Tuning a nanobody against a Desulfovibrio peptidoglycan-binding protein

Target sequence (possibly one domain of the protein): MDSRSNQSSSAGQSNNLTRNKGAAQQIKEAQRLLTELGYDPGPVDGGYGRRTADAVKTFQRDIGSVQNGEINEELLILMRKASIAYRSLLGSQPKRQ

Starting nanobody: QVQLQESGGGLVQPGGSLRLSCAASGRTGSRQAWSWFRQAPGKEREFVATANWDGSKTFYADSVQGRFTVSRDNAKNTVYLQMNSLKPEDTAVYYCAIFSDRGGRGPLIYWGQGTQVTVSS

The site combines helical target residues, including D62, I63 and the stretch from K81 to S88, with loop residues such as G38, Y39, S65 and V66. The nanobody meets it with its CDR2 and CDR3 loops and part of its framework. All structures and binding outcomes here come from computation, not from experiment.

Each variant is compared with the baseline, the best design up to that point. Numbering runs sequentially along each chain, without an antibody scheme. Residues belong to the nanobody unless identified as the target's.

1. What does R31→I/T50→H/F99→W, one substitution in each CDR, do to the starting design? Prediction: the modelled interaction gets weaker, and the baseline stands. Beforehand, R31 grazes target L89, L90, Q93 and K95, T50 rests on target A85, and F99 lies against target I63. The variant cannot be placed reliably, so its contacts are unknown and no single substitution can be blamed.

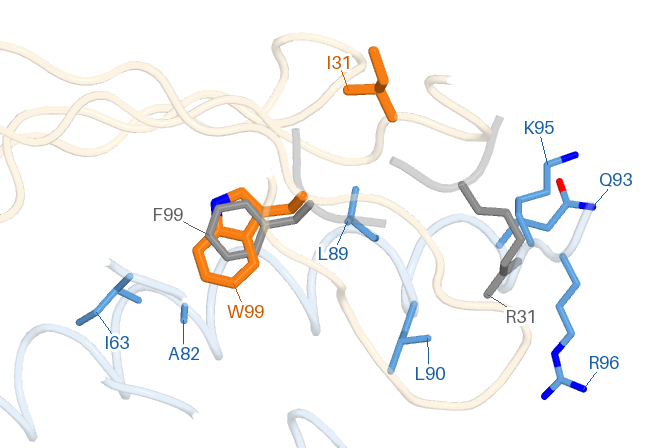
F99→W and R31→I near target I63, A82, L89 and L90, with old side chains gray, new ones orange and target residues blue. Here and below, any dashes link polar atoms that lie close in one sampled model; the description keeps to bonds found in a majority of the models.

2. How does S35→N in CDR1 fare together with G104→E/P107→R in CDR3? Prediction: a weaker modelled interaction, with no dependable binding arrangement. In the baseline, S35 only brushes target A85 and G104 only brushes target G38, while P107 sits against target Y39 and Y86. Proline rings pair well with aromatic side chains, so losing this one is a plausible cost, though it is not tested separately here.

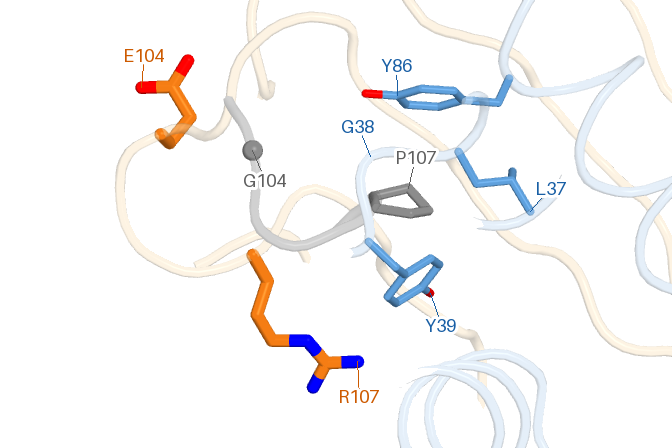
P107→R and G104→E, overlaid on the baseline pose, with target L37, G38, Y39 and Y86.

3. What happens with R31→I alone, in CDR1? Prediction: the modelled interaction weakens, and the nanobody's position becomes uncertain. Isoleucine might seem a good partner for target L89 and L90, but it is shorter than arginine and branches close to the backbone. The faint contacts of R31 do not explain the loss. This substitution could, however, account for the result of variant 1.

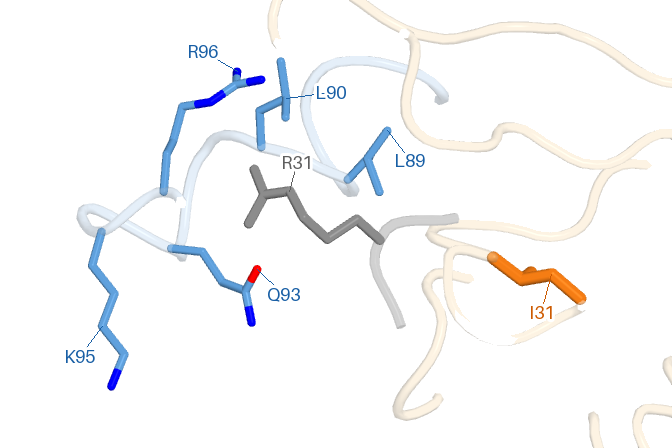
R31→I, overlaid on the baseline pose, with target L89, L90, Q93 and K95.

4. What about R31→Y/W53→V/G106→K, spread over the three CDRs? Prediction: the modelled interaction is weaker, and no trustworthy pose emerges. W53 has no lasting target contact to lose, but G106 forms a backbone-to-backbone hydrogen bond with target G38. Glycine allows close approach and unusual backbone angles, which lysine may hinder. The change at position 31 is another suspect.

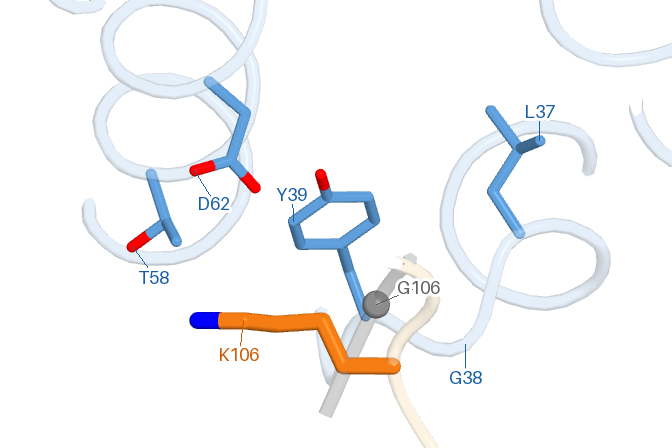
G106→K with target G38, Y39, T58 and D62.

5. Where does W53→R in CDR2, joined by R105→L/P107→I in CDR3, leave the design? Prediction: with a weaker modelled interaction and no settled placement. R105 hydrogen-bonds to target G38 through its backbone, which leucine could in principle also do. Isoleucine keeps position 107 hydrophobic beside target Y39 and Y86, but lacks the ring that constrains the loop. Shape may therefore matter as much as hydrophobicity.

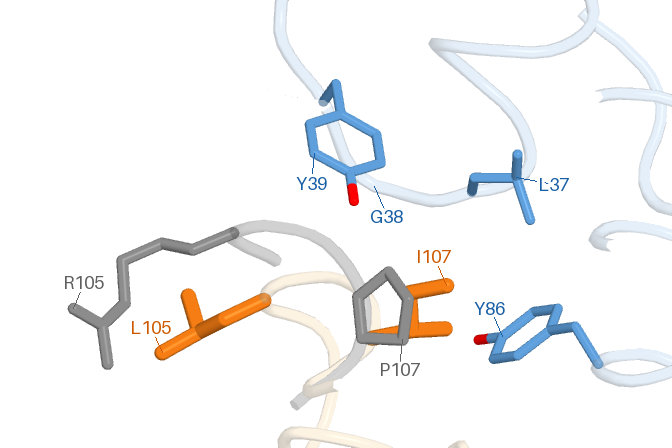
P107→I and R105→L with target L37, G38, Y39 and Y86.

6. What is the effect of R31→V/F59→Y/G103→D, again one per CDR? Prediction: the modelled interaction gets weaker. F59 lies against target I84 and S88, and tyrosine adds a hydroxyl that would need a partner if buried. G103 makes no persistent contact, and valine at 31 resembles the isoleucine of variant 3. Without a reliable pose, the cause remains open.

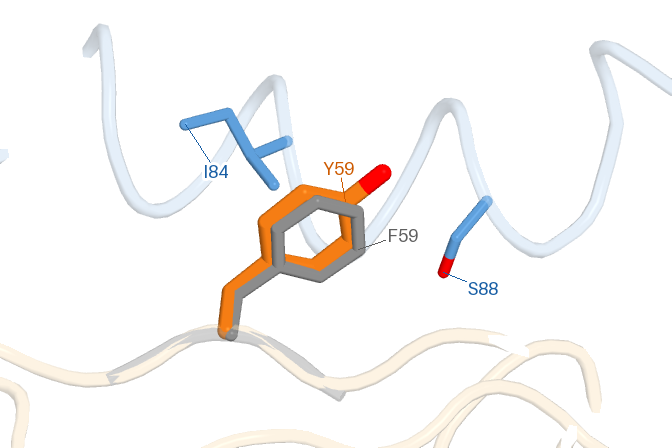
F59→Y, overlaid on the baseline pose, with target I84 and S88.

7. How does the single CDR3 substitution I109→F turn out? Prediction: it weakens the modelled interaction and leaves the pose unresolved. I109 leans on target D62, near where framework W111 meets target D62 and I63. A broad, rigid ring may crowd this corner, and it offers no favorable charge to the aspartate.

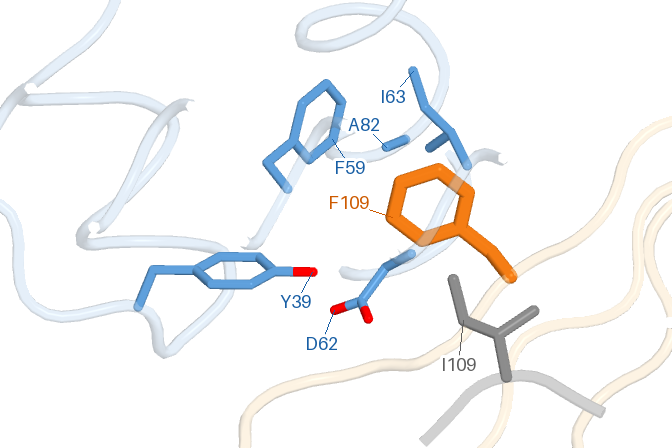
I109→F with target Y39, D62 and I63.

8. What follows from F99→W/D101→E/R105→G, all within CDR3? Prediction: the modelled interaction gets stronger, and this variant becomes the baseline. Where F99 reached only target I63, the larger W99 also covers target A82, A85 and Y86, plausibly filling space left by the small alanines. E101 gives up the hydrogen bond from D101 to target Y86 and rests against target L90. G105 keeps the backbone bond to target G38, which evidently needs no arginine. Tryptophan is an appealing explanation, but the three substitutions share the credit.

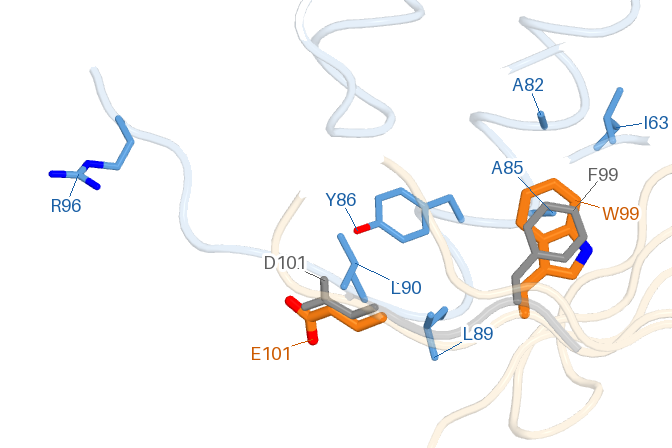
F99→W and D101→E with target I63, A82, A85, Y86 and L90.

9. How does this baseline respond to R31→Q/F59→G/G106→D, one in each CDR? Prediction: the modelled interaction becomes much weaker, with no credible placement. Glycine removes the ring that F59 sets against target I84, and aspartate adds bulk and charge where G106 bonds to target G38. R31, which skims target L89 and L90, loses its charge. Any of these could contribute.

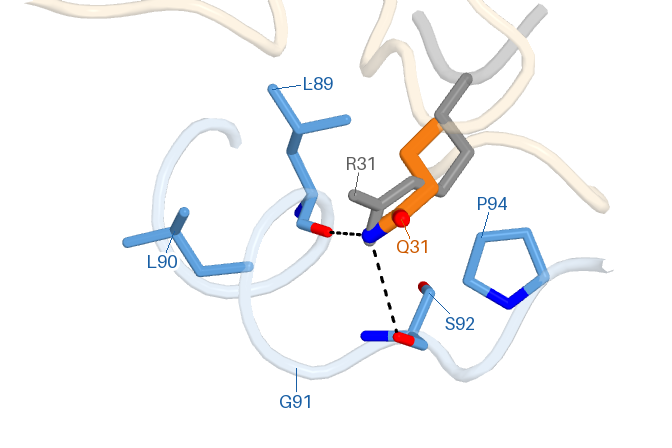
R31→Q with target L89, L90 and S92.

10. What does P107→Y do on its own in CDR3? Prediction: a large weakening of the modelled interaction, and the pose is no longer well defined. This isolates the position that sits against target Y39 and Y86. Tyrosine could stack with them in principle, but it is far bigger than proline and frees the backbone. The spot probably suits a compact, rigid residue.

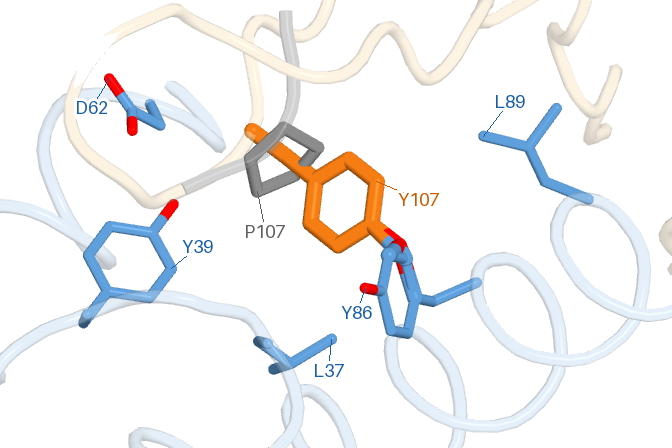
P107→Y with target L37, Y39, D62 and Y86.

11. And T50→H by itself, in CDR2? Prediction: the modelled interaction strengthens, so H50 is carried forward. Histidine keeps threonine's contact with target A85 and adds a hydrogen bond to target S88, although I109 slips away from target D62. Its longer, polar ring seems suited to covering the alanine while reaching the serine hydroxyl. The same substitution was part of variant 1, so a losing combination can contain a change that helps in another setting.

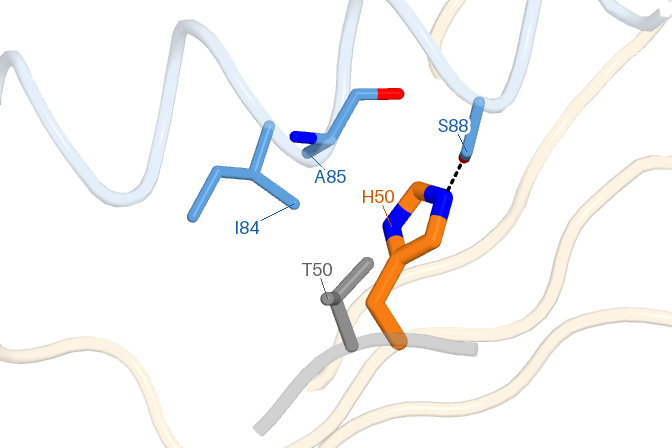
T50→H with target I84, A85 and S88.

12. What comes of F59→Y in CDR2 with W99→Y/G106→P in CDR3? Prediction: the modelled interaction is far weaker, and its geometry is uncertain. All three positions touch the target in the baseline. F59 covers target I84 and A85, and W99 spans target I63, A82, A85 and Y86, an area tyrosine may fill less well. Proline at 106 has no backbone NH and limited flexibility, which could disrupt the pairing with target G38.

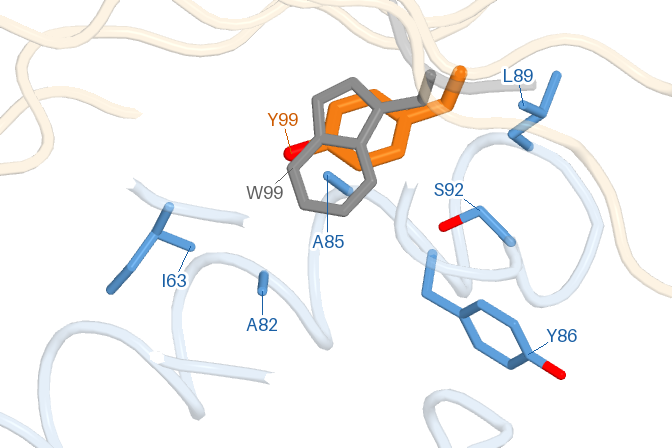
W99→Y with target I63, A82, A85 and Y86.

13. How about R31→F in CDR1 with G105→L/G106→Y in CDR3? Prediction: the modelled interaction weakens sharply, and no convincing pose is found. Both glycines bond to the backbone of target G38, and two bulky replacements may prevent that approach. Position 105 made this bond as arginine too, so 106 may be the more sensitive. The loss of R31 beside target L89 and L90 could also matter.

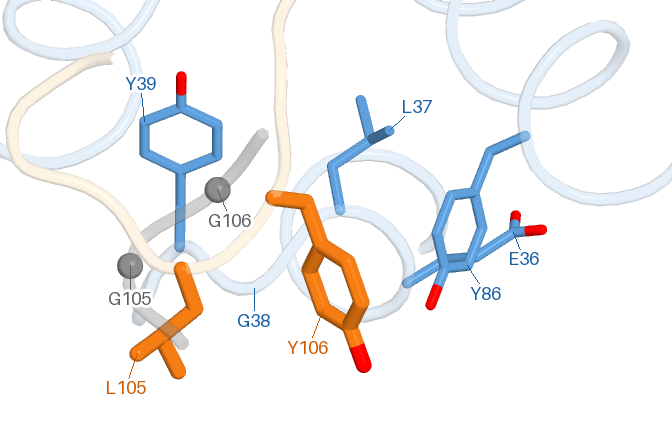
G106→Y and G105→L with target L37, G38, Y39 and Y86.

14. What does the CDR1 substitution R31→I do alone, now that W99, E101, G105 and H50 are present? Prediction: a much weaker modelled interaction, without a reliable placement. R31 makes only glancing contact with target L89 and L90, so the interface again fails to explain the result. An effect on the shape of CDR1 is possible but unproven.

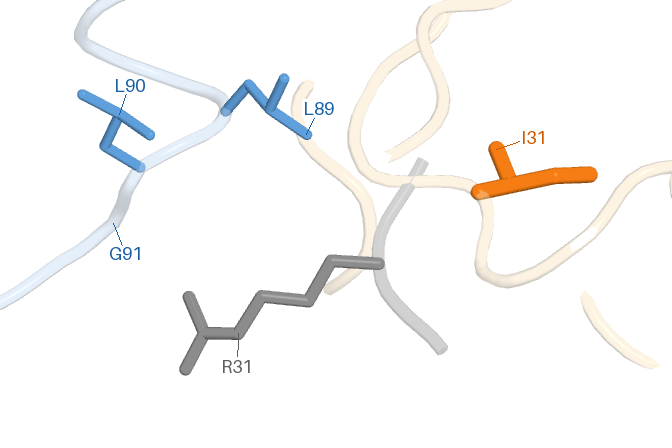
R31→I, overlaid on the baseline pose, with target L89, L90 and G91.

15. What results from S100→T/G103→R/G106→R, all in CDR3? Prediction: the modelled interaction gets weaker, and the baseline is kept. T100 grazes target L89 just as serine did, and position 103 stays out of steady contact. R106 lies along target G38, Y39 and T58 and forms a salt bridge with target D62, while framework R45 gains contact with target G64. However, R106 also approaches the like-charged target R61. Both 105 and 106 lose their backbone bonds to target G38, and P107 leaves target Y39. The new contacts apparently do not repay that disruption.

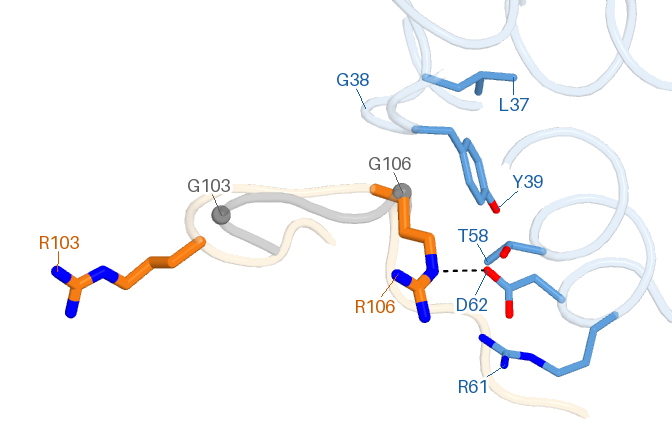
G106→R and G103→R with target G38, Y39, T58, R61 and D62.

16. What happens when G29→M/R31→I in CDR1 is combined with S100→R in CDR3? Prediction: the modelled interaction gets stronger, and all three enter the baseline. Neither M29 nor I31 holds a steady target contact, and R100 only brushes target Y86 and L89, where serine brushed L89 alone. The gains lie elsewhere: Q32 settles against target L89 and P94, and K57 against target S88, while W99 loses target I63. This suggests an indirect repositioning. Since R31→I lost twice on its own, its effect appears to depend on one or both companions.

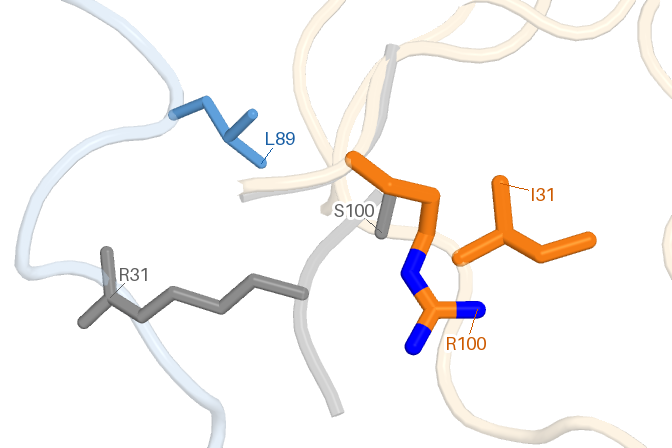
R31→I and S100→R beside target L89, with the earlier nanobody overlaid on the new pose.

17. How does F59→P in CDR2 fare alongside P107→Y/I109→L in CDR3? Prediction: the modelled interaction is greatly weakened, and the nanobody cannot be positioned with confidence. F59 now covers target K81, I84 and A85, and proline would remove its aromatic ring and could distort the strand. P107 nestles among target L37, Y39 and Y86, and tyrosine there was already costly in variant 10. I109 only skims target D62 and I63, so it has less contact to lose.

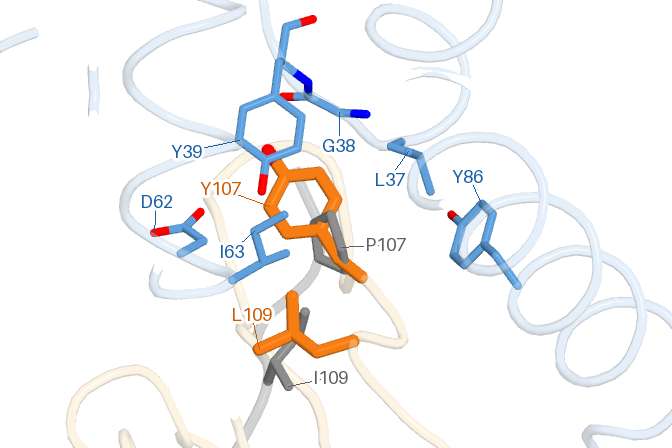
P107→Y and I109→L with target L37, Y39, D62, I63 and Y86.

18. What does E101→G/G105→A/P107→K do within CDR3? Prediction: it makes the modelled interaction much weaker, with no clear pose. Glycine removes the side chain that rests on target L90, and alanine restricts the backbone that bonds to target G38. Lysine brings a flexible, charged chain to the largely hydrophobic patch of target L37, Y39 and Y86. That fits the other losses involving P107, though the effects cannot be separated.

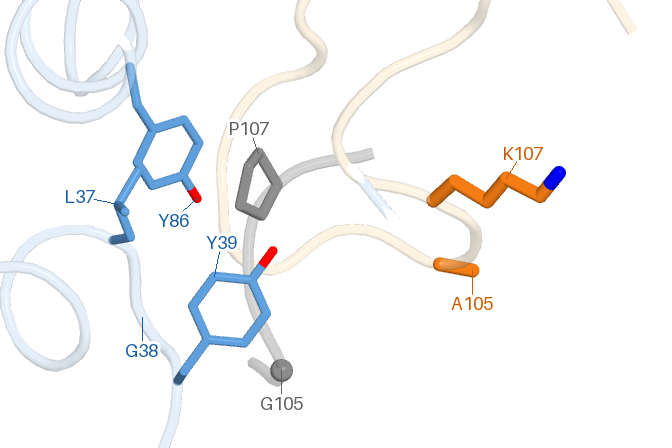
P107→K and G105→A, overlaid on the baseline pose, with target L37, G38, Y39 and Y86.

19. What about Q32→L alone, in CDR1? Prediction: the modelled interaction gets far weaker, and the placement becomes doubtful. Q32 lies against target L89 and P94, nonpolar partners that might seem to favor leucine. The contacts do not explain the loss. Glutamine's unbranched reach or polar tip may help hold the loop in place.

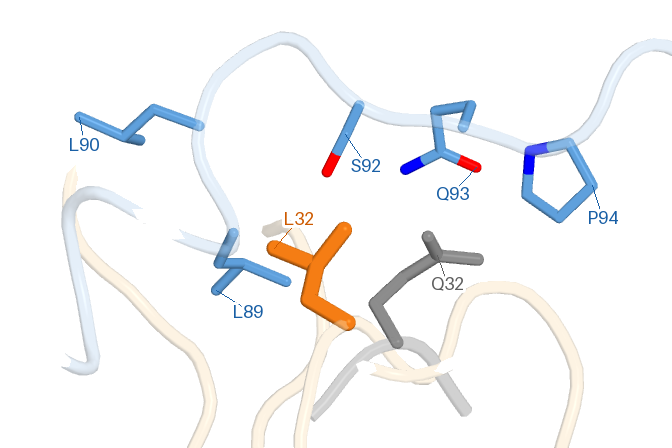
Q32→L, overlaid on the baseline pose, with target L89, L90 and P94.

The best design overall is variant 16, which carries G29→M/R31→I/T50→H/F99→W/S100→R/D101→E/R105→G. Its modelled interaction is much stronger than that of the starting nanobody, although the predicted interface is only moderately confident.

Final nanobody: QVQLQESGGGLVQPGGSLRLSCAASGRTMSIQAWSWFRQAPGKEREFVAHANWDGSKTFYADSVQGRFTVSRDNAKNTVYLQMNSLKPEDTAVYYCAIWRERGGGGPLIYWGQGTQVTVSS

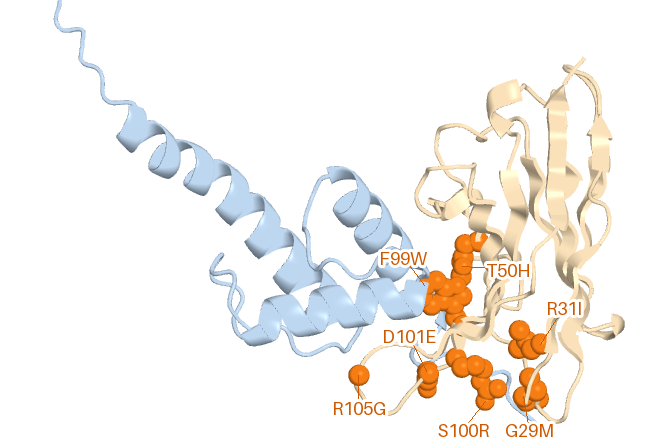
The final complex, with the target pale blue, the nanobody pale orange and side chains that differ from the start as orange spheres.

Along the target helix from K81 to L89, the predictions favor rings: W99 over target A82, A85 and Y86, F59 over target K81, I84 and A85, and H50 hydrogen-bonding to target S88. Of these, only histidine's benefit is isolated. At the helix's far end, they favor glutamine over leucine at 32, against target L89 and P94, with E101 on target L90 and K57 on target S88.

At the target's G38 loop, they favor close backbone pairing through G105 and G106, followed by a compact P107 against target L37, Y39 and Y86. The framework supplies further contacts whose side chains were never varied: F37 on target I63 and L78, F47 on target K81, E44 at target V66 and E74, and W111 at target D62 and I63.

The predictions argue against phenylalanine at 109, tyrosine at 107, and R31→I without its companions. Every variant that replaces F59, G106 or P107 has a weaker modelled interaction, though mostly in combinations. Overall, they favor preserving the close fit of CDR3 over adding bulk or a salt bridge that disturbs it.